The target is glutaredoxin.

Target sequence: MKVEIYGIPENVHKCYGCIEAQKLLKEKGIEYVFYPVLKEAKNDLGFEYDRPRIQELAKRARQRSLAFQYPRIFVDEKLIGGYLQLKQLIGD

Starting nanobody, numbered sequentially along the chain like the target: QVQLQESGGGLVQPGGSLRLSCAASGTFSDIQAQGWYRQAPGKERELVASIFGYTNTKYAESVEGRFTISRDNVKNTLYLQMNSLKPEDTAMYYCRDYLYDSWGQGTQVTVSS

Modelled complex:
């Protein structure tokens, strides 16, 4: 199975679902790729948006807006949702 | 694109209070960041306050302790509570959405006797 996570990196902001999804995948020995949608920056916010990546996510999710809850998780190229959907799929 | 509409500006005496609102179209995102900027005549637009996500706020030194930024994520509405207003707070106040890189049209705040 191929797992991809669009999420918030911990060095920018703590995202519970992002952390727990990665933890679950590691516990199950499942490889995954993490795509951060933000990166740390020296500006008023302290970060900047990776807008090309967010736009890619919107295209893959067939969503016109850029408004997402995170993480967004793909399994074998199919969007399954967030942490709860991953847990339902592979958790006990 | 998100549409942003400010309201709540007006004329107020020094020491008074105003509450600004910024109604945003669309749905709240976990990574949404918004802010209030102001521009007085002949000056550059400056950041007043910003909020990221649910509770991560920042303030310009000149307004800290007097202004409070907040957000109603259900209504997708940004607020700026402005207390202890001073003549130097007189400016056009703009709402900004950083995720969509969008600005409102502004609402005027005038602090004068």

All structures and binding changes described here were predicted computationally, and none was measured in the lab.

## Variant 1: N56R

N56R gave a binder predicted to be about equivalent to the starting design. In CDR2, N56 had made no steady contact, whereas the arginine hydrogen-bonded to the backbone of target V12 and L45. Binder K58 meanwhile lost its own bond to the L45 backbone, so gain and loss may have cancelled. The starting sequence remained the working design.

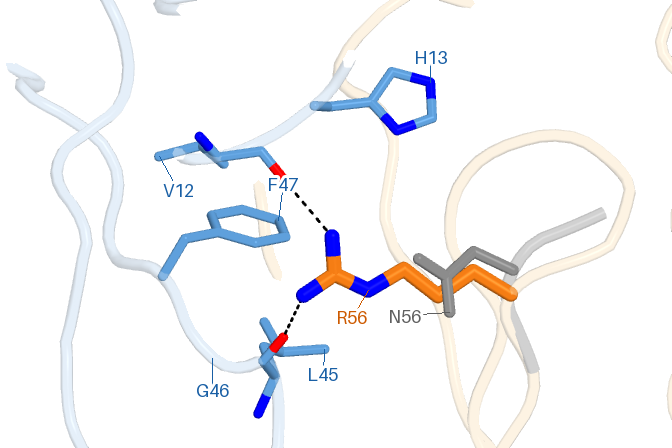
N56R near target V12, H13, L45 and F47, with the old side chain gray, the new one orange and target residues blue. Dashes in these pictures mark polar contacts in a single prediction; the text goes by what most predictions agree on, which may be fewer bonds.

## Variant 2: S29T

S29T loosened the predicted hold on the target and was dropped. This CDR1 serine had packed against target A67 and hydrogen-bonded to the F68 backbone. Threonine touched both residues but lost the bond, while binder D30 lost its backbone pairing with F68 and binder I31 came away from target L38. In this setting, the extra methyl group seems to have disturbed how the loop lay.

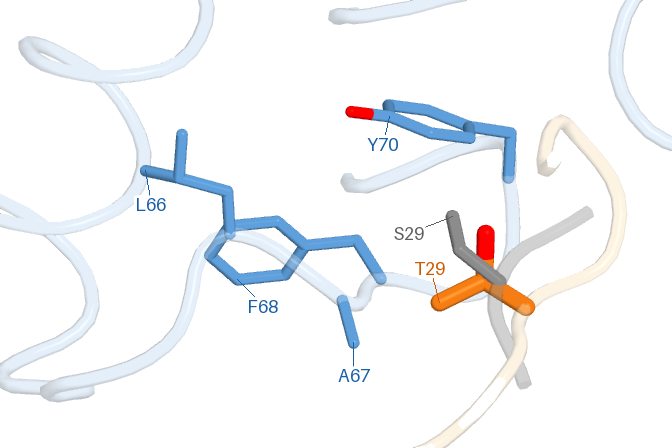
S29T beside target L66, A67, F68 and Y70.

## Variant 3: L99V

With L99V in place, the nanobody was predicted to bind far more loosely, so leucine stayed. Both side chains at this CDR3 position rested against target Y49, and the valine variant even added a backbone hydrogen bond to target R51. The contacts do not explain the loss, although a shorter, β-branched side chain might fill the space less well.

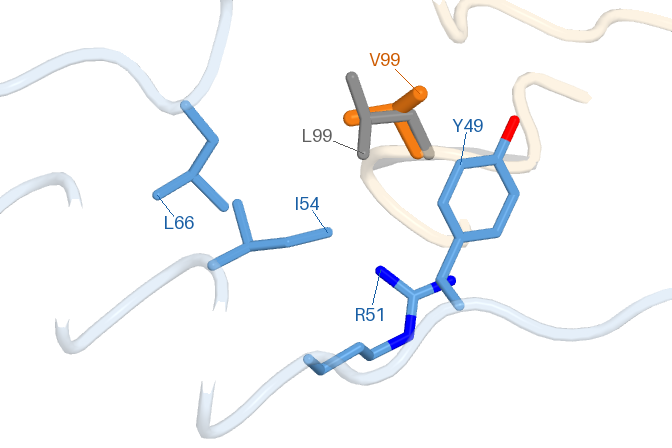
L99V among target Y49, R51, I54 and L66.

## Variant 4: D30E/A33K/Y100K

Predicted binding after D30E/A33K/Y100K was much weaker, and the variant, which could not be placed reliably on the target, was discarded. Previously, binder D30 had engaged target F68, Q69 and Y70, A33 had sat against target L45 with its backbone bonded to Y49, and Y100 had leaned on target L66. Two lysines facing hydrophobic residues are plausible culprits, but the three effects cannot be separated.

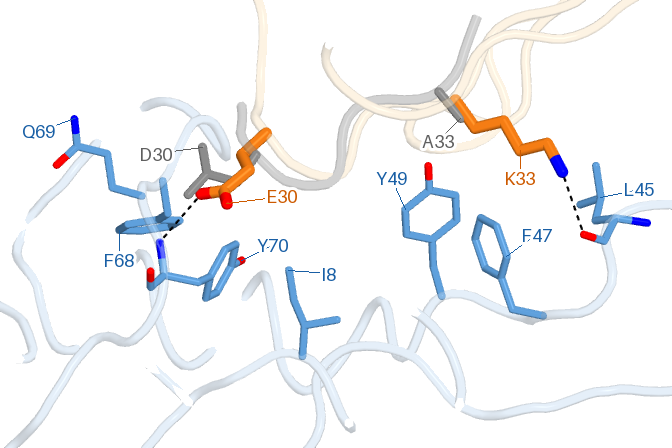
A33K and D30E with target L45, F47, Y49 and F68 to Y70.

## Variant 5: Y98T

Y98T made the nanobody bind worse in the prediction and was not kept. The CDR3 tyrosine had lain against target L45 and Y49, with its backbone bonded to R51. Threonine retained all of this and added a hydrogen bond to Y49, while binder A33 gained contact with target F47. The ring's broad surface was probably worth more than these additions.

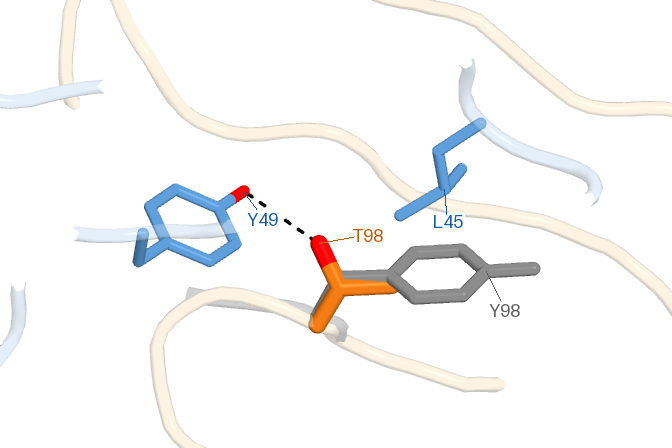
Y98T against target L45 and Y49.

## Variant 6: S50G/F52L/Y100L

S50G/F52L/Y100L gave a poorer predicted binder and was set aside. Position 50 only grazed target L45 as either residue. In CDR2, F52 had contacted target H13, L38 and F47, and leucine no longer reached L38. L100 lost the tyrosine's contact with target L66, and binder A33 and K58 shifted from target L45 to F47 and D44, respectively. No single mutation can be blamed.

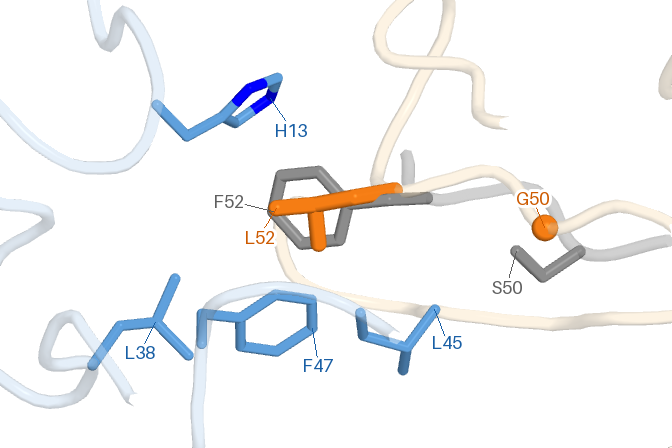
F52L and S50G near target H13, L38, L45 and F47.

## Variant 7: S50V

S50V left the predicted grip about as it was, and serine was retained. The serine's marginal contact with target L45 disappeared, as did the bond from binder K58 to the L45 backbone. Neither appears to have contributed much.

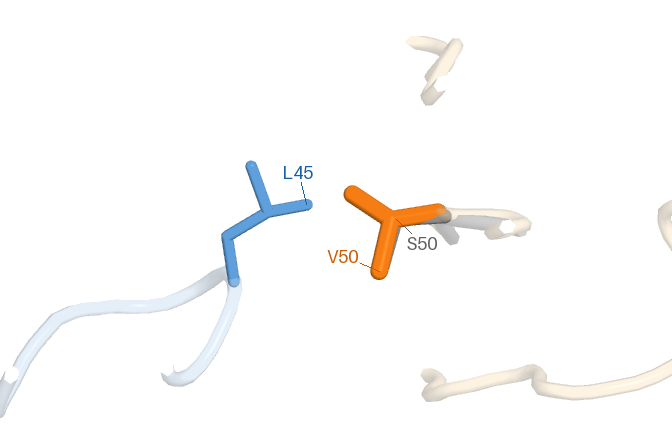
S50V near target L45.

## Variant 8: D101N

Carrying D101N, the nanobody was expected to bind much as before, and the working design did not change. Both residues at this CDR3 position only brushed target R51. An aspartate near an arginine invites thoughts of a salt bridge, but removing the charge made no clear difference, which argues against an important one.

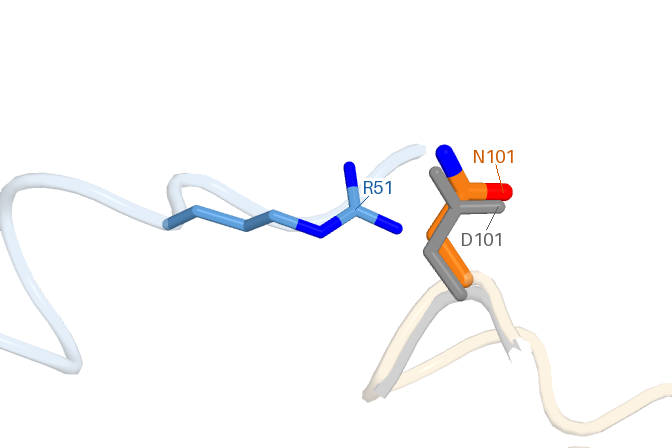
D101N near target R51.

## Variant 9: Y98G

Modelled binding after Y98G was weaker, so tyrosine stayed. Glycine preserved the backbone hydrogen bond to target R51 but gave up all packing against L45 and Y49. Together with the threonine result, this suggests that binder position 98 needs a large side chain over that hydrophobic surface.

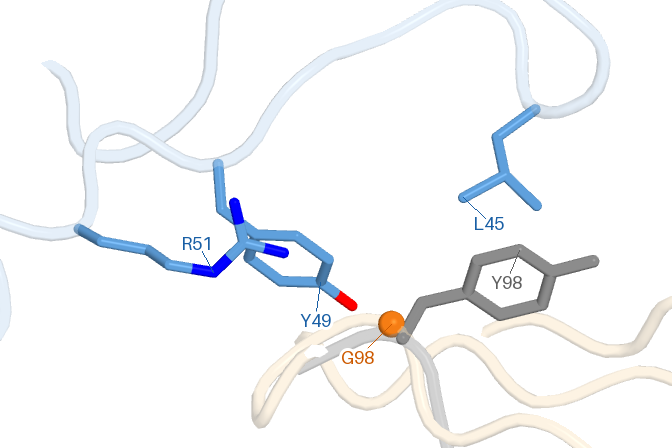
Y98G with target L45, Y49 and R51.

## Variant 10: F52T

F52T made no clear difference to predicted binding and was not carried forward. Threonine still touched target H13 and F47, though not L38, while binder A33 gained contact with target Y49 and binder N56 with H13. These neighbours may have compensated. In this background, at least, neither the ring nor its reach to L38 seemed essential.

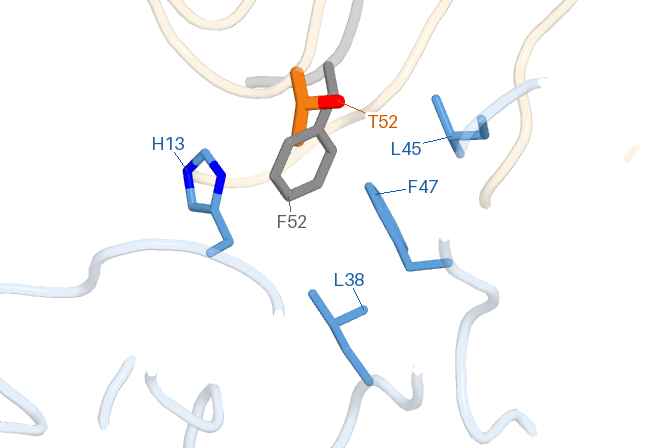
F52T among target H13, L38, L45 and F47.

## Variant 11: I31F

I31F gave a better predicted binder and became the working design. The CDR1 isoleucine had contacted target I8, V37, L38, Y49, I54 and Y70. Phenylalanine kept I8, Y70 and the backbone bond to Y49, but traded the other packing for C15 and Q69. Binder A33 also settled against target F47 and Y49.

The gain came even though binder D30 lost its hydrogen bonds to target F68 and Y70, and binder Y98 its bond to R51. I would infer that the fit of the ring near Y70, and of A33 beside it, outweighed those bonds.

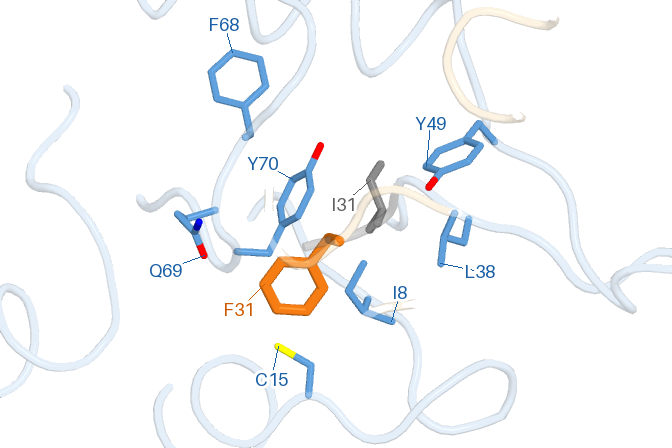
I31F surrounded by target I8, C15, L38, Y49, Q69 and Y70.

## Variant 12: D30L/F31T/N56Y

D30L/F31T/N56Y left the computed hold about level with the I31F design, which stayed in place. D30 by now only skimmed target Q69, and leucine found no steady partner. T31 lost target I8, C15 and Q69, kept Y70 and the bond to Y49, and added a hydrogen bond to the F68 backbone. Y56 packed against target H13, to which asparagine had hydrogen-bonded. The new interactions may have offset the missing ring.

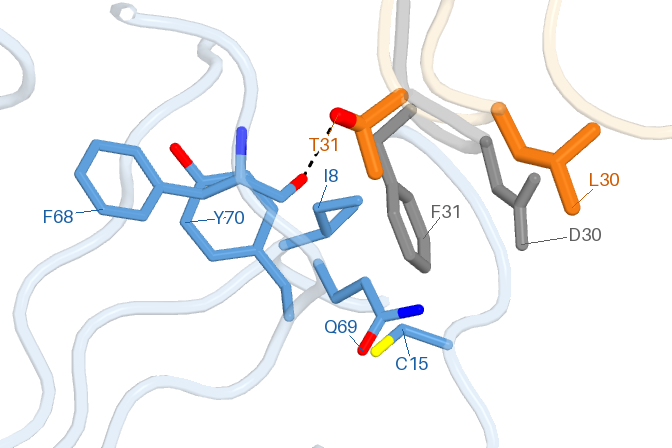
F31T and D30L near target I8, C15, F68, Q69 and Y70.

## Variant 13: F52S

With F52S, the nanobody was predicted to bind far less tightly, and phenylalanine was retained. Serine lost target H13 and L38, keeping only F47. Binder F31 shifted from target Q69 toward H13, and binder D30 regained its bond to Y70. Threonine had been tolerated at 52, albeit before I31F, and had still reached H13. Serine may simply be too small to cover both H13 and F47.

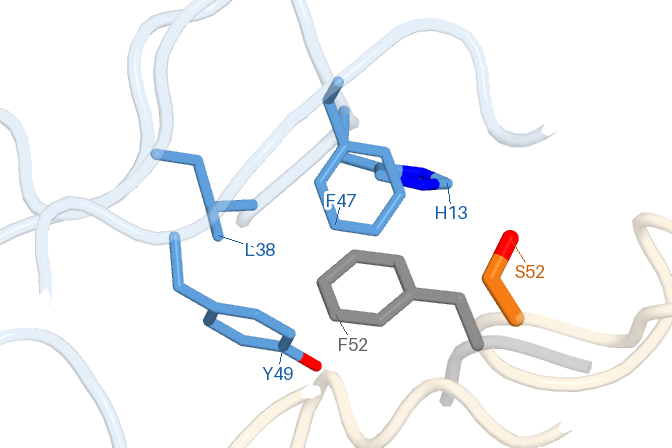
F52S with target H13, L38, F47 and Y49.

## Variant 14: S29T/N56R/Y98W

Predicted binding after S29T/N56R/Y98W was stronger, and all three mutations entered the working design. This time T29 packed against target A67 and F68 without losing the hydrogen bond to the F68 backbone. R56 exchanged the asparagine's bond to target H13 for one to the V12 backbone and lay against F47. W98 covered target L45 and Y49, with the backbone bond to R51 restored.

On the starting sequence, S29T had been unfavorable and N56R neutral. That makes the larger ring at 98 a tempting explanation, but it was never tested alone, and I31F may have changed what the others could do.

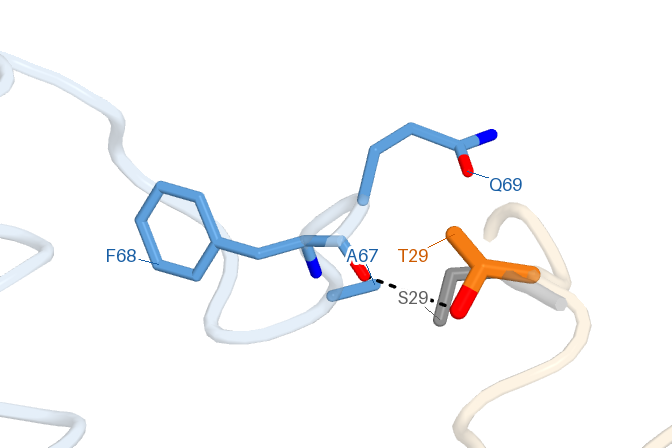
S29T against target A67, F68 and Q69.

## Variant 15: G53S

G53S made the nanobody bind no differently in the model, so glycine stayed. This CDR2 position had made no steady contact, and serine only just reached target H13. Binder R56 added a bond to the target L45 backbone, without evident benefit.

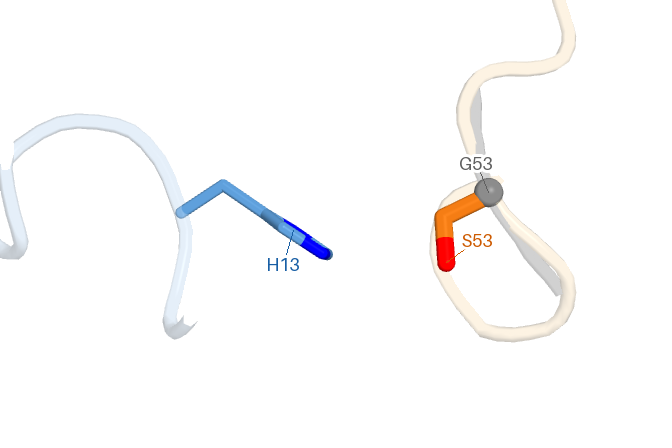
G53S near target H13.

## Variant 16: T27V

T27V gave an essentially equivalent predicted binder and was not kept. Threonine and valine are similar in shape, and both only grazed target A67. The hydroxyl apparently had little to do at this edge of CDR1.

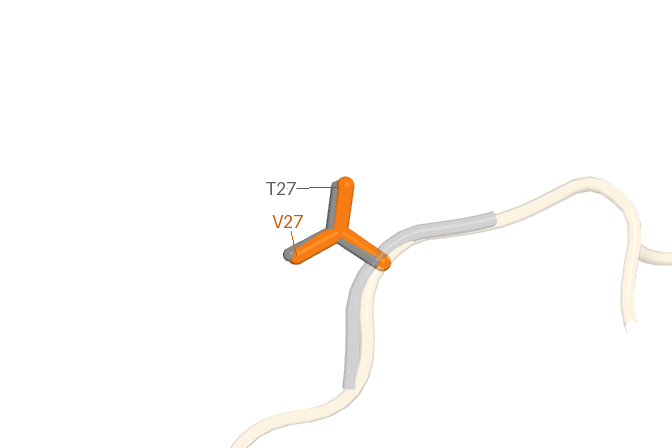
T27V, with no target residue close enough to be drawn.

## Variant 17: F31V/A33I/R56Y

F31V/A33I/R56Y left the predicted hold far looser and was rejected. V31 kept target I8, Y70 and the bond to Y49 but lost C15 and Q69. Y56 touched target H13 in place of the arginine's V12 and F47 contacts, and framework Y37 of the binder stopped packing against target D44.

I33 had the same partners as alanine, target L45, F47 and Y49, but may have crowded them. Since a small residue at 31 and tyrosine at 56 were tolerated in variant 12, I suspect position 33, though this variant cannot isolate it.

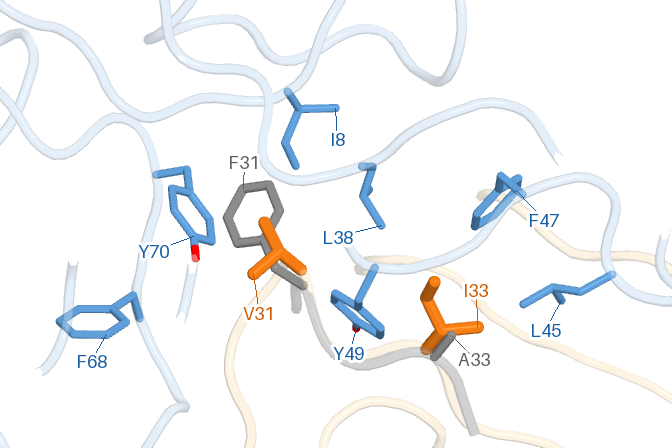
F31V and A33I with target I8, L45, F47, Y49 and Y70.

## Variant 18: Q32N

With Q32N, the nanobody was predicted to bind more tightly, and this became the working design. Both amides at this CDR1 position made only glancing contact with target Y49 and A67, so the effect was probably indirect. In CDR2, F52 reached target I8, the Y54 backbone bonded to H13, and R56 bonded to the L45 backbone. Binder F31 lost target C15, and binder Y100 lost both packing and a hydrogen bond with L66. The shorter side chain may have let the nanobody settle toward its CDR2 side.

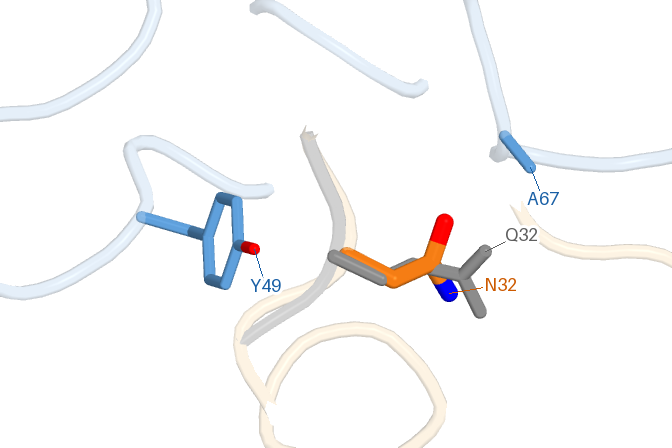
Q32N near target Y49 and A67.

## Variant 19: F52E

Computed binding after F52E was much weaker, and the mutation was dropped. Glutamate still touched target H13 and F47, and even hydrogen-bonded to H13, but lost I8 and L38. Binder F31 moved from target I8 and Q69 toward V37, L38 and Y49, and binder T29 stopped packing against F68. A carboxylate is costly to bury among hydrophobic residues, and one hydrogen bond probably could not repay that.

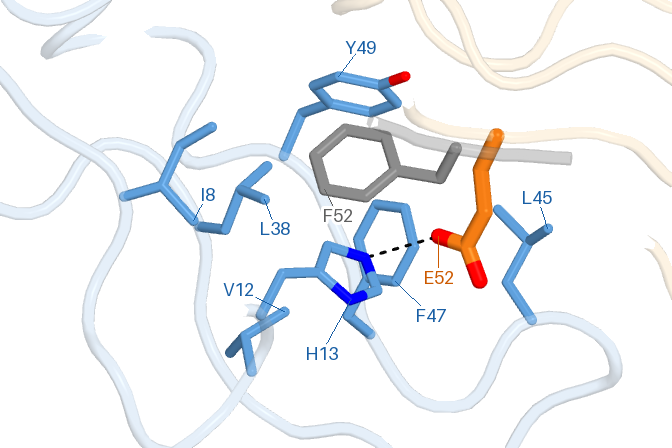
F52E among target I8, H13, L38, F47 and Y49.

## The final design

The best design was variant 18, which carried S29T/I31F/Q32N/N56R/Y98W. It was predicted to bind far better than the start, with a confidently modelled interface.

Final sequence: QVQLQESGGGLVQPGGSLRLSCAASGTFTDFNAQGWYRQAPGKERELVASIFGYTRTKYAESVEGRFTISRDNVKNTLYLQMNSLKPEDTAMYYCRDWLYDSWGQGTQVTVSS

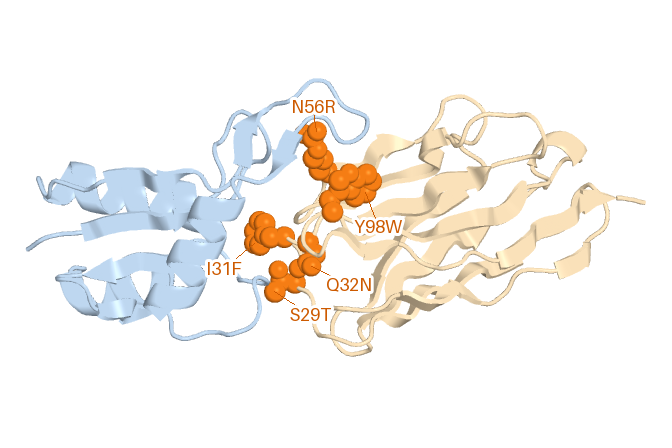
The final complex, with the target pale blue, the binder pale orange and the side chains that differ from the start as orange spheres.

## What this target wants

The predictions favor hydrophobic cover of target L45, F47 and Y49. That meant a large aromatic at binder position 98, leucine rather than valine at 99, and alanine at 33, where larger residues appeared only in unfavorable combinations. The backbone at 31 and 33 bonded to target Y49, and at 98 and 99 to R51, while framework Y37, L47 and K58 met target D44.

Alongside, the predictions favor phenylalanine at binder 31, against target I8, Q69 and Y70, and at 52, against I8, H13, L38 and F47. Threonine was tolerated at both in earlier backgrounds, at 31 only with other mutations. Asparagine was preferred to glutamine at 32. Threonine at 29 and arginine at 56 bonded to the target backbone but were favored only in combination with Y98W. The substitutions tried alone at 27, 50, 53 and 101 mattered little.

The predictions argue against shrinking 98 or 99 and against serine or glutamate at 52. They also caution against trading packing for a hydrogen bond, since several variants gained one and were still expected to bind worse.